User: The target is PE-PGRS virulence associated protein: MELGMIIPNVMLGGIPIVIHGGAPQCQYQAVDGGVERLRLSGGAAVQMTHWRKTAITISGSGWIGTGMLGLDFDSPLELRCNASLGVSGRTAADRVFTIPGEVRPDAGPWGLALVGREWVRTDVSSAGQVITVSEIPGAQLYRVEWWPLFHVFASIPPEALDSSNNSRTWQIVAEEI
The starting antibody Fv, with chains H: and L: each numbered sequentially, is: VH: QVQLQESGPGLVKPSETLSLTCTVSGFLVGYYDWHWVRQAPGKGLEWLGVIFIEGRTDYNTPFTSRLTISVDTSKNQFSLKLSSVTAADTAVYYCARSFNMVLDHWGQGTLVTVSS VL: EIVLTQSPDFQSVTPKEKVTITCRASQSDLYFLHWYQQKPDQSPKLLIKHVNKLESGIPSRFSGSGSGTDFTLTINSLEAEDAATYYCQQGDKYPWTFGQGTKLEIK

In silico complex, binder last:
């Protein structure tokens, strides 16, 4: 889990999502349709990947505030998320990683080192999407984690916009464009 | 009604630090991302950098060693410092707000001349 | 860094004519491509955001289109007040970048 880090707000189209009960929850799923699997005449399978895109569900409860009323949901929107993604190395020699995707610009990626049975946070240095994790004595494995940035079309349910909503749950659905 | 106003010295000597402040009204500076853009006389627009809501900055590559952008939430201002200036830094400097990745509000600009 | 190349650099046009300015990007799939107008001695003013969305208060004779690497600003019936320099700008990736500008003059 997050090792004493301050988790940033989810930002949709430049508007922070702040709810009474804390922070909303982001979940990521693949969008169907970019990958095909075919069977050849001998029964062997071939996978064809045309594209891979992410769907994001942002879950919360209660009123989301008045800021979202001014947002144009027919426009592409910047989405800064609060749920981490990560990549791990296979050995203690693997300290250089390429992040597949974009990192939110207001909070950089971080490194983790497995020492004993615990993941410990360590520093990183960045060159574009290439991240080098600082060495920790005794580390068995290294990992890079980040909060993703997406460019999306999104929809917001009426329950989130209802100023009388104290506790009813909702989901904002966004798809990477 | 949103208003951004640049202020600072119009003349700076070579090798000194150029320092400008943008005073913001109509928005709270802590709720948005803020940018500096400049334009040398007769030239195009050049993006200098941004300060994000959480105080993290990102600077255009030629300026990473010389540029500092900061925010003062108590005064509702953000600022630019560009060290070690030369005549090539003579320009009109604009502050701007971004919203959903577009610069939708601009200051009126202030000319800074670097001259010995 | 994403380079934006505008065409033409300069155009002298007659009022009421249709004007087209292009912006070509060095990388594909831009969605946060914008157009600004700058009149002499004034700050830039946002005209078109997100490729094709007209900013509030901007006359409907301005429109934007494009996808991928090729983007276009169109002025459907040029007015004398439209004499200005026009810039495209991308906000998809940092560092943000501007095109070199297109200066329009009235004949």
């Amino acid at each position: 889990m997050e090792l004493g880090m301050i988790i940033p707000n989810v930002m949709l189209g430049g508007i922070p999502i702040v709810i009474h009960g804390g922070a909303p929850q982001c979940q990521y799923q693949a969008v169907d349709g970019g990958v095909e699997r075919l069977r050849l005449s001998g029964g062997a399978a071939v996978q064809m990947t045309h594209w891979r895109k992410t769907a994001i569900t942002i879950s919360g409860s209660g009123w989301i505030g008045t800021g979202m009323l001014g947002l144009d949901f027919d426009s592409p929107l910047e989405l800064r998320c609060n749920a981490s993604l990560g990549v791990s190395g296979r050995t203690a020699a693997d300290r250089v990683f390429t992040i597949p995707g974009e990192v939110r610009p207001d909070a950089g990626p971080w490194g983790l080192a497995l020492v004993g049975r615990e993941w410990v946070r360590t520093d990183v240095s960045s060159a574009g999407q290439v991240i080098t994790v600082s060495e920790i004595p005794g580390a068995q494995l290294y990992r890079v984690e980040w909060w993703p940035l997406f460019h999306v079309f999104a929809s917001i349910p009426p329950e989130a916009l209802d100023s009388s909503n104290n506790s009813r749950t909702w989901q904002i659905v966004a798809e990477e464009i | 009604q949103v208003q951004l106003q640049e202020s600072g010295p119009g003349l700076v000597k070579p090798s000194e630090t150029l320092s400008l402040t943008c005073t913001v009204s109509g928005f709270l500076v802590g709720y948005y991302d803020w940018h500096w853009v400049r334009q040398a006389p007769g030239k195009g627009l050049e993006w200098l950098g941004v300060i994000f809501i959480e105080g993290r900055t990102d600077y255009n590559t030629p300026f990473t060693s010389r540029l500092t952008i900061s925010v003062d939430t108590s005064k509702n201002q953000f600022s630019l410092k560009l060290s070690s200036v030369t005549a090539a830094d003579t320009a009109v400097y604009y502050c701007a707000r971004s919203f959903n990745m577009v610069l939708d509000h601009w200051g009126q600009g202030t000319l800074v001349t670097v001259s010995s | 860094e994403i380079v934006l190349t505008q065409s033409p650099d300069f155009q002298s046009v007659t009022p009421k004519e249709k004007v087209t300015i292009t912006c070509r990007a060095s990388q594909s799939d831009l969605y946060f491509l914008h157009w600004y107008q700058q009149k002499p001695d004034q700050s830039p003013k946002l005209l078109i955001k997100h490729v094709n969305k007209l900013e509030s208060g901007i006359p409907s004779r301005f429109s934007g289109s494009g996808s991928g690497t090729d983007f276009t600003l169109t002025i459907n019936s040029l007015e004398a007040e439209d004499a200005a320099t026009y810039y495209c700008q991308q906000g998809d990736k940092y560092p943000w970048t501007f095109g070199q500008g297109t200066k329009l003059e009235i004949k």

Advisor: All structures and effects of edits here are inferred by computation, not measured.

User: So if I introduce H:N100G, does predicted binding go down?

Advisor: Yes, it drops sharply. H:Asn100 in CDR-H3 rests against target Gly13 and Leu77 and hydrogen-bonds to the backbone of Pro76 and Glu78. Glycine has no side chain to do this, which probably matters, though the variant cannot be placed reliably on the target.

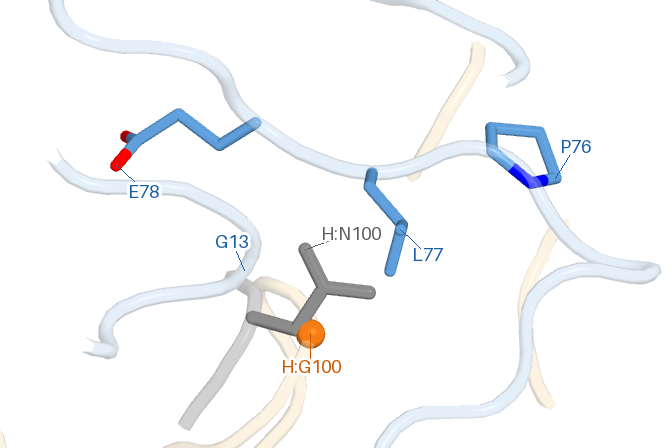
H:N100G beside target Gly13, Pro76, Leu77 and Glu78, with the old side chain gray, the new residue orange and the target's residues blue. Only one of the repeated predictions is pictured each time, with dashes for its possible hydrogen bonds; the description keeps to bonds found in a majority of the models.

User: Does the H:F52H variant still hold onto the target as well as before?

Advisor: No, it is predicted to hold on far less well. H:Phe52 in CDR-H2 lies against target loop residues Pro105 and Asp106. Histidine gives no dependable binding geometry, so a smaller, more polar ring seems a poor substitute.

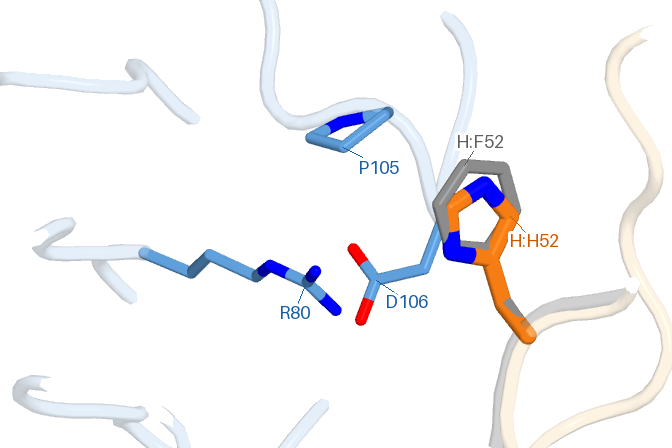
H:F52H overlaid on the parent's pose, with target Arg80, Pro105 and Asp106.

User: Is predicted binding better after L:F32L, or not?

Advisor: Not. It's much worse. L:Phe32 in CDR-L1 covers target Pro76, Leu77 and His151, and with leucine the docking becomes uncertain. Hydrophobicity alone apparently cannot replace the broad, flat ring.

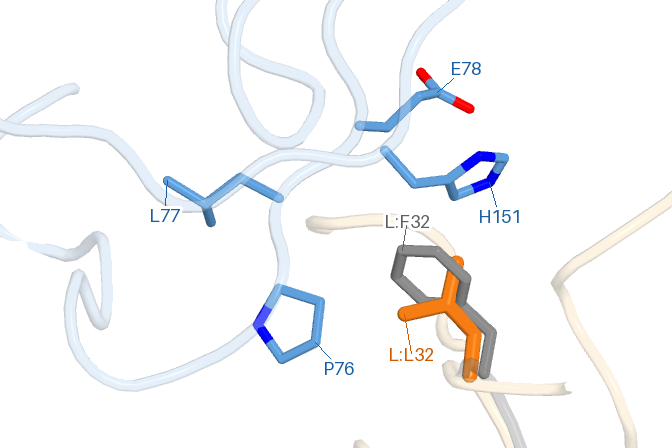
L:F32L with target Pro76, Leu77, Glu78 and His151.

User: If I introduce L:K93H, is binding expected to go down?

Advisor: No, it holds steady. L:Lys93 in CDR-L3 only grazes target Glu102, whereas histidine hydrogen-bonds to it. That bond may do little more than replace one with water. The parent sequence keeps lysine.

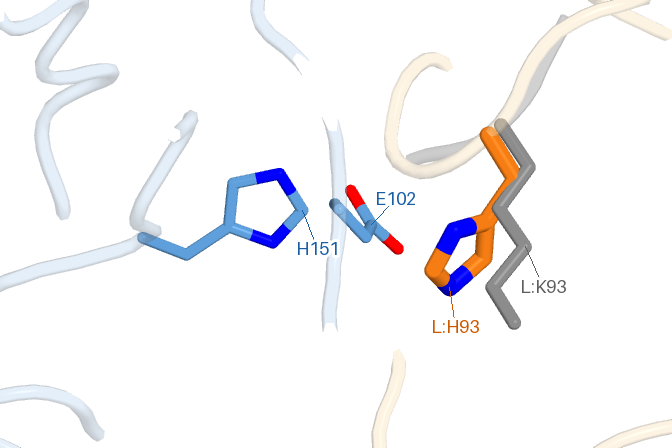
L:K93H with target Glu102 and His151.

User: Does H:F99Y hold onto the target as well as the parent sequence?

Advisor: No, its modelled hold is weaker. H:Phe99 in CDR-H3 contacts target Gly14, Ile15 and Leu71. Tyrosine loses Gly14, although H:Glu54 picks up target Pro8. The added hydroxyl may be unwelcome in this nonpolar patch.

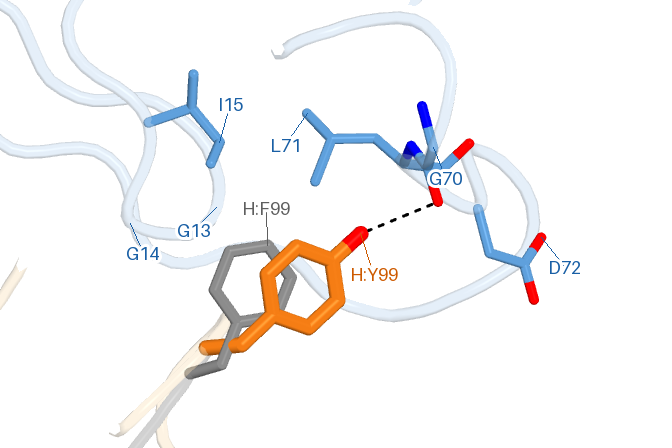
H:F99Y with target Gly13, Gly14, Ile15, Gly70, Leu71 and Asp72.

User: Is computed binding better after L:Y31H, or not?

Advisor: Better, yes, and this becomes the parent sequence. At this CDR-L1 position both tyrosine and histidine touch target Pro76 and Ile177, so the contacts don't explain the gain.

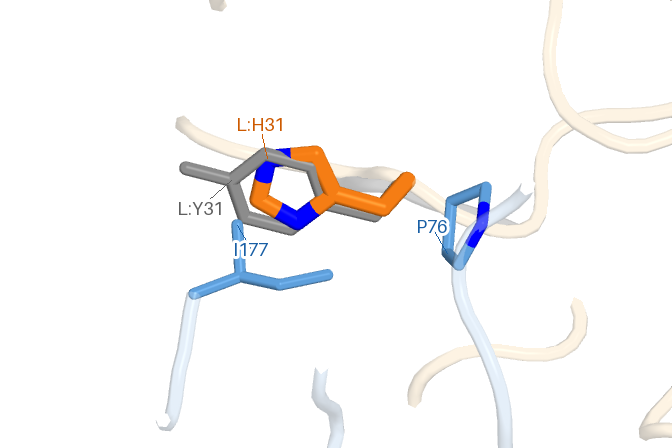
L:Y31H with target Pro76 and Ile177.

User: So if the next step is H:M101L, does predicted binding go down?

Advisor: No, it goes up, and the edit is carried forward. In CDR-H3, leucine meets target strand residues Glu78 and His151, just as methionine does in the parent sequence. With the partners unchanged, the reason is uncertain, but the branched, less flexible side chain may settle there more readily.

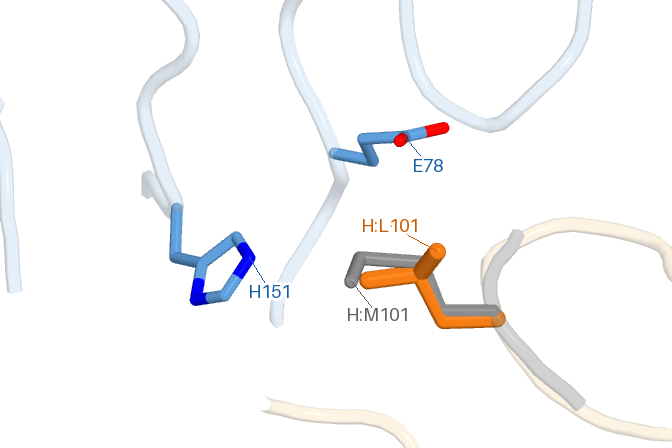
H:M101L with target Glu78 and His151.

User: Does the L:F32P variant still hold on as well as before?

Advisor: No, its predicted hold is far weaker. Of the phenylalanine's target partners, proline keeps His151 but loses Pro76 and Leu77, and neighbouring L:His31 also leaves Pro76. Elsewhere H:Phe99 gains target Leu71, while L:Asp92 comes near the like-charged target Glu102. As with leucine, losing the aromatic ring is a likely cause.

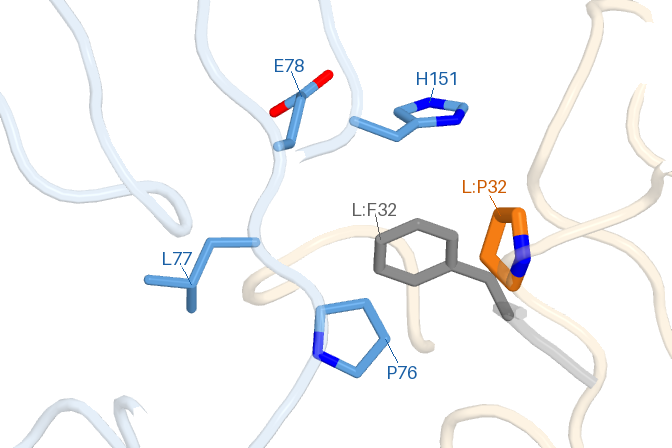
L:F32P with target Pro76, Leu77, Glu78 and His151.

User: Is modelled binding better after H:F52N, or not?

Advisor: It's much worse. Asparagine still touches target Asp106, but trades packing against Pro105 for a hydrogen bond to its backbone. L:Tyr94 loses target Pro105, and H:Glu54 presses against target Asp106, bringing two negative charges together. H:Arg56 gains a hydrogen bond to the target's Gly108 backbone, yet the new bonds apparently cannot make up for the phenyl ring.

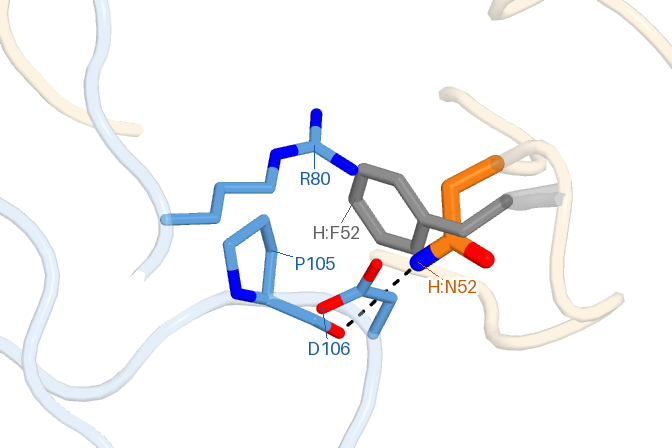
H:F52N with target Arg80, Pro105 and Asp106.

User: If I introduce L:H31A, does predicted binding go down?

Advisor: No, it stays about level. Alanine keeps target Pro76 and gives up Ile177, suggesting that neither a ring nor the Ile177 contact is essential here. The parent sequence retains histidine.

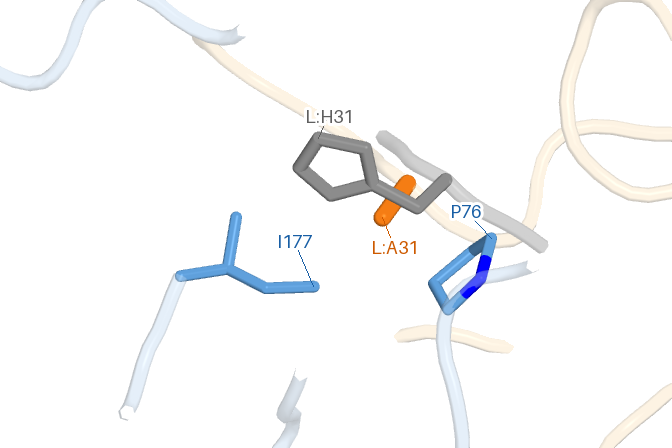
L:H31A with target Pro76 and Ile177.

User: Does the H:D33R variant still hold onto the target as well?

Advisor: No, it is expected to hold on much less well. H:Asp33 in CDR-H1 forms a salt bridge with target Arg80, which sits on a strand. With arginine no trustworthy arrangement emerges, plausibly because attraction turns into repulsion between two positive charges.

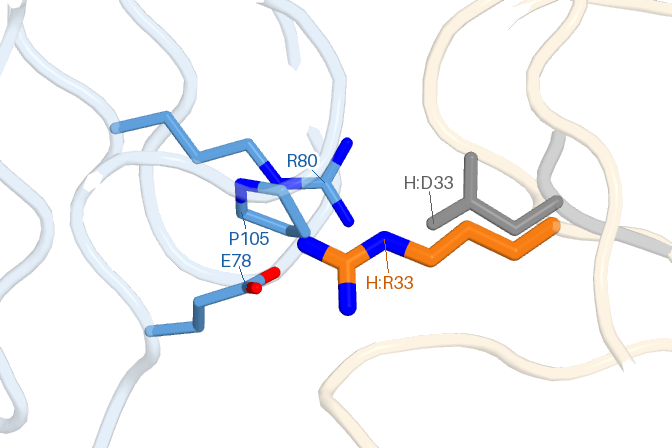
H:D33R overlaid on the parent's pose, with target Glu78, Arg80 and Pro105.

User: Is predicted binding better after L:N52T, or not?

Advisor: Not better; essentially unchanged. Neither asparagine nor threonine makes lasting contact with the target from this CDR-L2 position, which probably explains it. The edit is not kept.

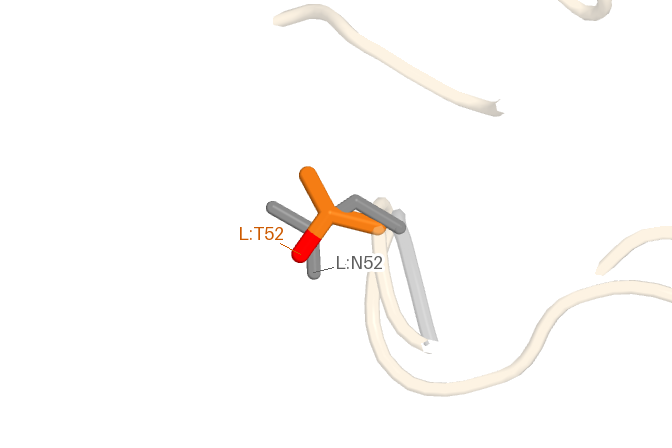
L:N52T, with no target residue near enough to draw.

User: So if I introduce H:E54Y, does computed binding go down?

Advisor: No, it goes up, and the edit joins the parent sequence. H:Glu54 in CDR-H2 only brushes target Asp106. Tyrosine lies against Pro8 and Asp106 and hydrogen-bonds to the backbone of Asn9, bridging two target loops. H:Ile53 also gains target Asp106, and H:Arg56 bonds to the target's Gly108 backbone. Both the added contacts and the removal of a negative charge near Asp106 may help.

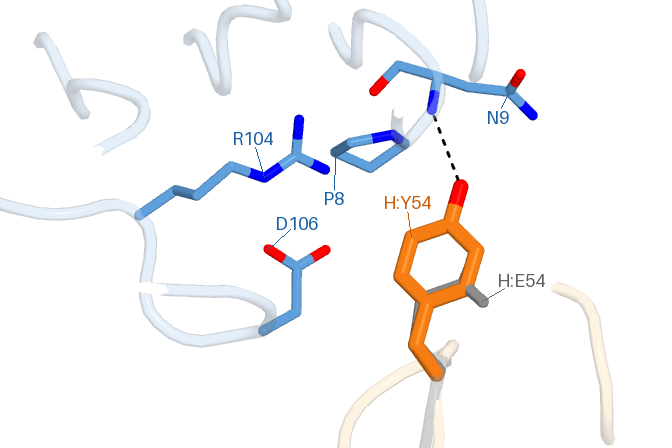
H:E54Y with target Pro8, Asn9, Arg104 and Asp106.

User: Does the H:F52D variant hold on as well as that parent sequence?

Advisor: No, its predicted hold is far weaker, and its position on the target is unresolved. Aspartate removes the ring that covers target Pro105 and Asp106, and may also repel the latter. Histidine, asparagine and aspartate all point to a need for a large nonpolar surface here.

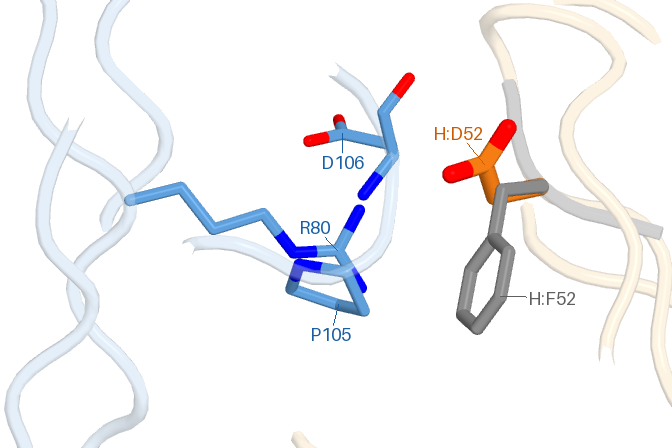
H:F52D overlaid on the parent's pose, with target Arg80, Pro105 and Asp106.

User: Is modelled binding better after H:N100K, or not?

Advisor: Not. It's far worse, with no reliable complex to inspect. Long, charged lysine probably cannot reproduce asparagine's hydrogen bonds to the target backbone at Pro76 and Glu78. Together with glycine, it suggests that this site needs a polar group at a particular reach.

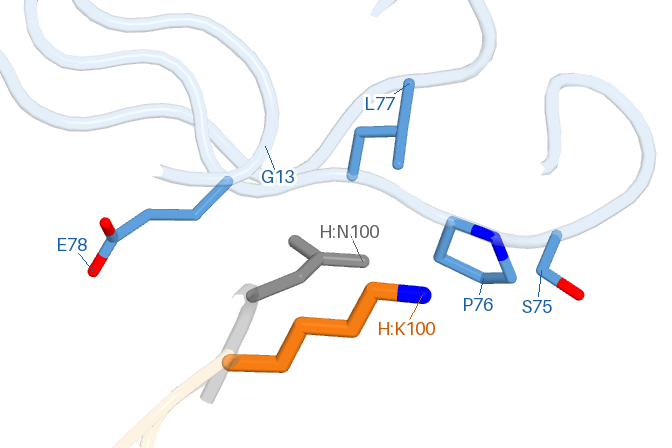
H:N100K with target Gly13, Ser75, Pro76, Leu77 and Glu78.

User: If I introduce H:R56M, does predicted binding go down?

Advisor: No, it holds steady. In CDR-H2, methionine keeps arginine's contacts with target Asp106 and Ala107 but loses the Gly108 backbone bond, while L:Lys53 gains a salt bridge to target Asp72. The changes may offset each other, or both may matter little. Arginine stays.

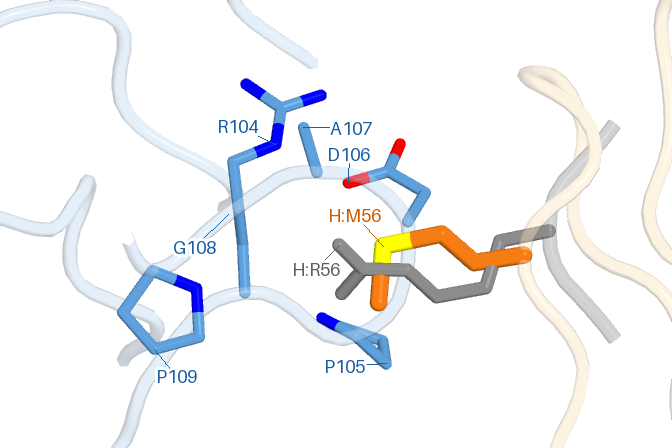
H:R56M with target Arg104, Pro105, Asp106, Ala107, Gly108 and Pro109.

User: Which sequence ranks best overall?

Advisor: The one carrying L:Y31H, H:M101L and H:E54Y, which has a confidently modelled interface and is predicted to bind far better than the start: VH: QVQLQESGPGLVKPSETLSLTCTVSGFLVGYYDWHWVRQAPGKGLEWLGVIFIYGRTDYNTPFTSRLTISVDTSKNQFSLKLSSVTAADTAVYYCARSFNLVLDHWGQGTLVTVSS VL: EIVLTQSPDFQSVTPKEKVTITCRASQSDLHFLHWYQQKPDQSPKLLIKHVNKLESGIPSRFSGSGSGTDFTLTINSLEAEDAATYYCQQGDKYPWTFGQGTKLEIK

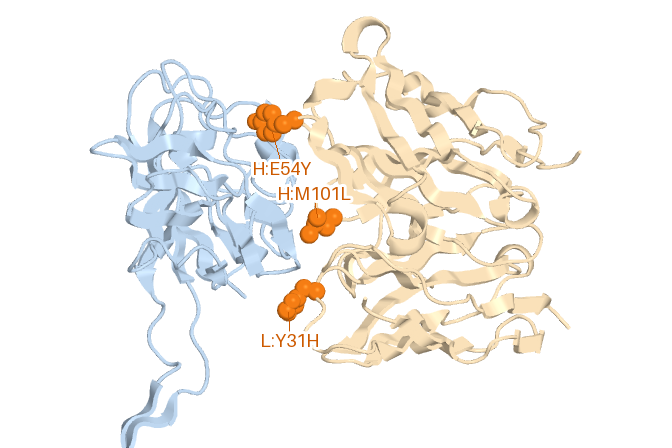
The whole final complex, with the target pale blue, the binder pale orange and side chains that differ from the start as orange spheres.

User: What does this target want from a binder?

Advisor: The predictions favor phenyl rings at H:Phe52, against target Pro105 and Asp106, and at L:Phe32, against target Pro76, Leu77 and His151. They also favor two precise polar contacts: the short amide of H:Asn100 on the target backbone at Pro76 and Glu78, and the negative charge of H:Asp33 opposite target Arg80. Every replacement tried at these four positions costs heavily.

Around that core, they prefer phenylalanine to tyrosine at H:99, leucine to methionine at H:101, and tyrosine to glutamate at H:54, where it spans two target loops. At L:31 histidine beats tyrosine, and alanine does about as well as histidine. L:52, L:93 and H:56 each tolerate the one alternative tried.

The predictions argue against shrinking the key rings or making them polar, changing the reach of H:Asn100, and facing target Arg80 with a positive charge. Acidic side chains near target Asp106 are probably best avoided too, and an extra hydrogen bond is no guarantee of better predicted binding.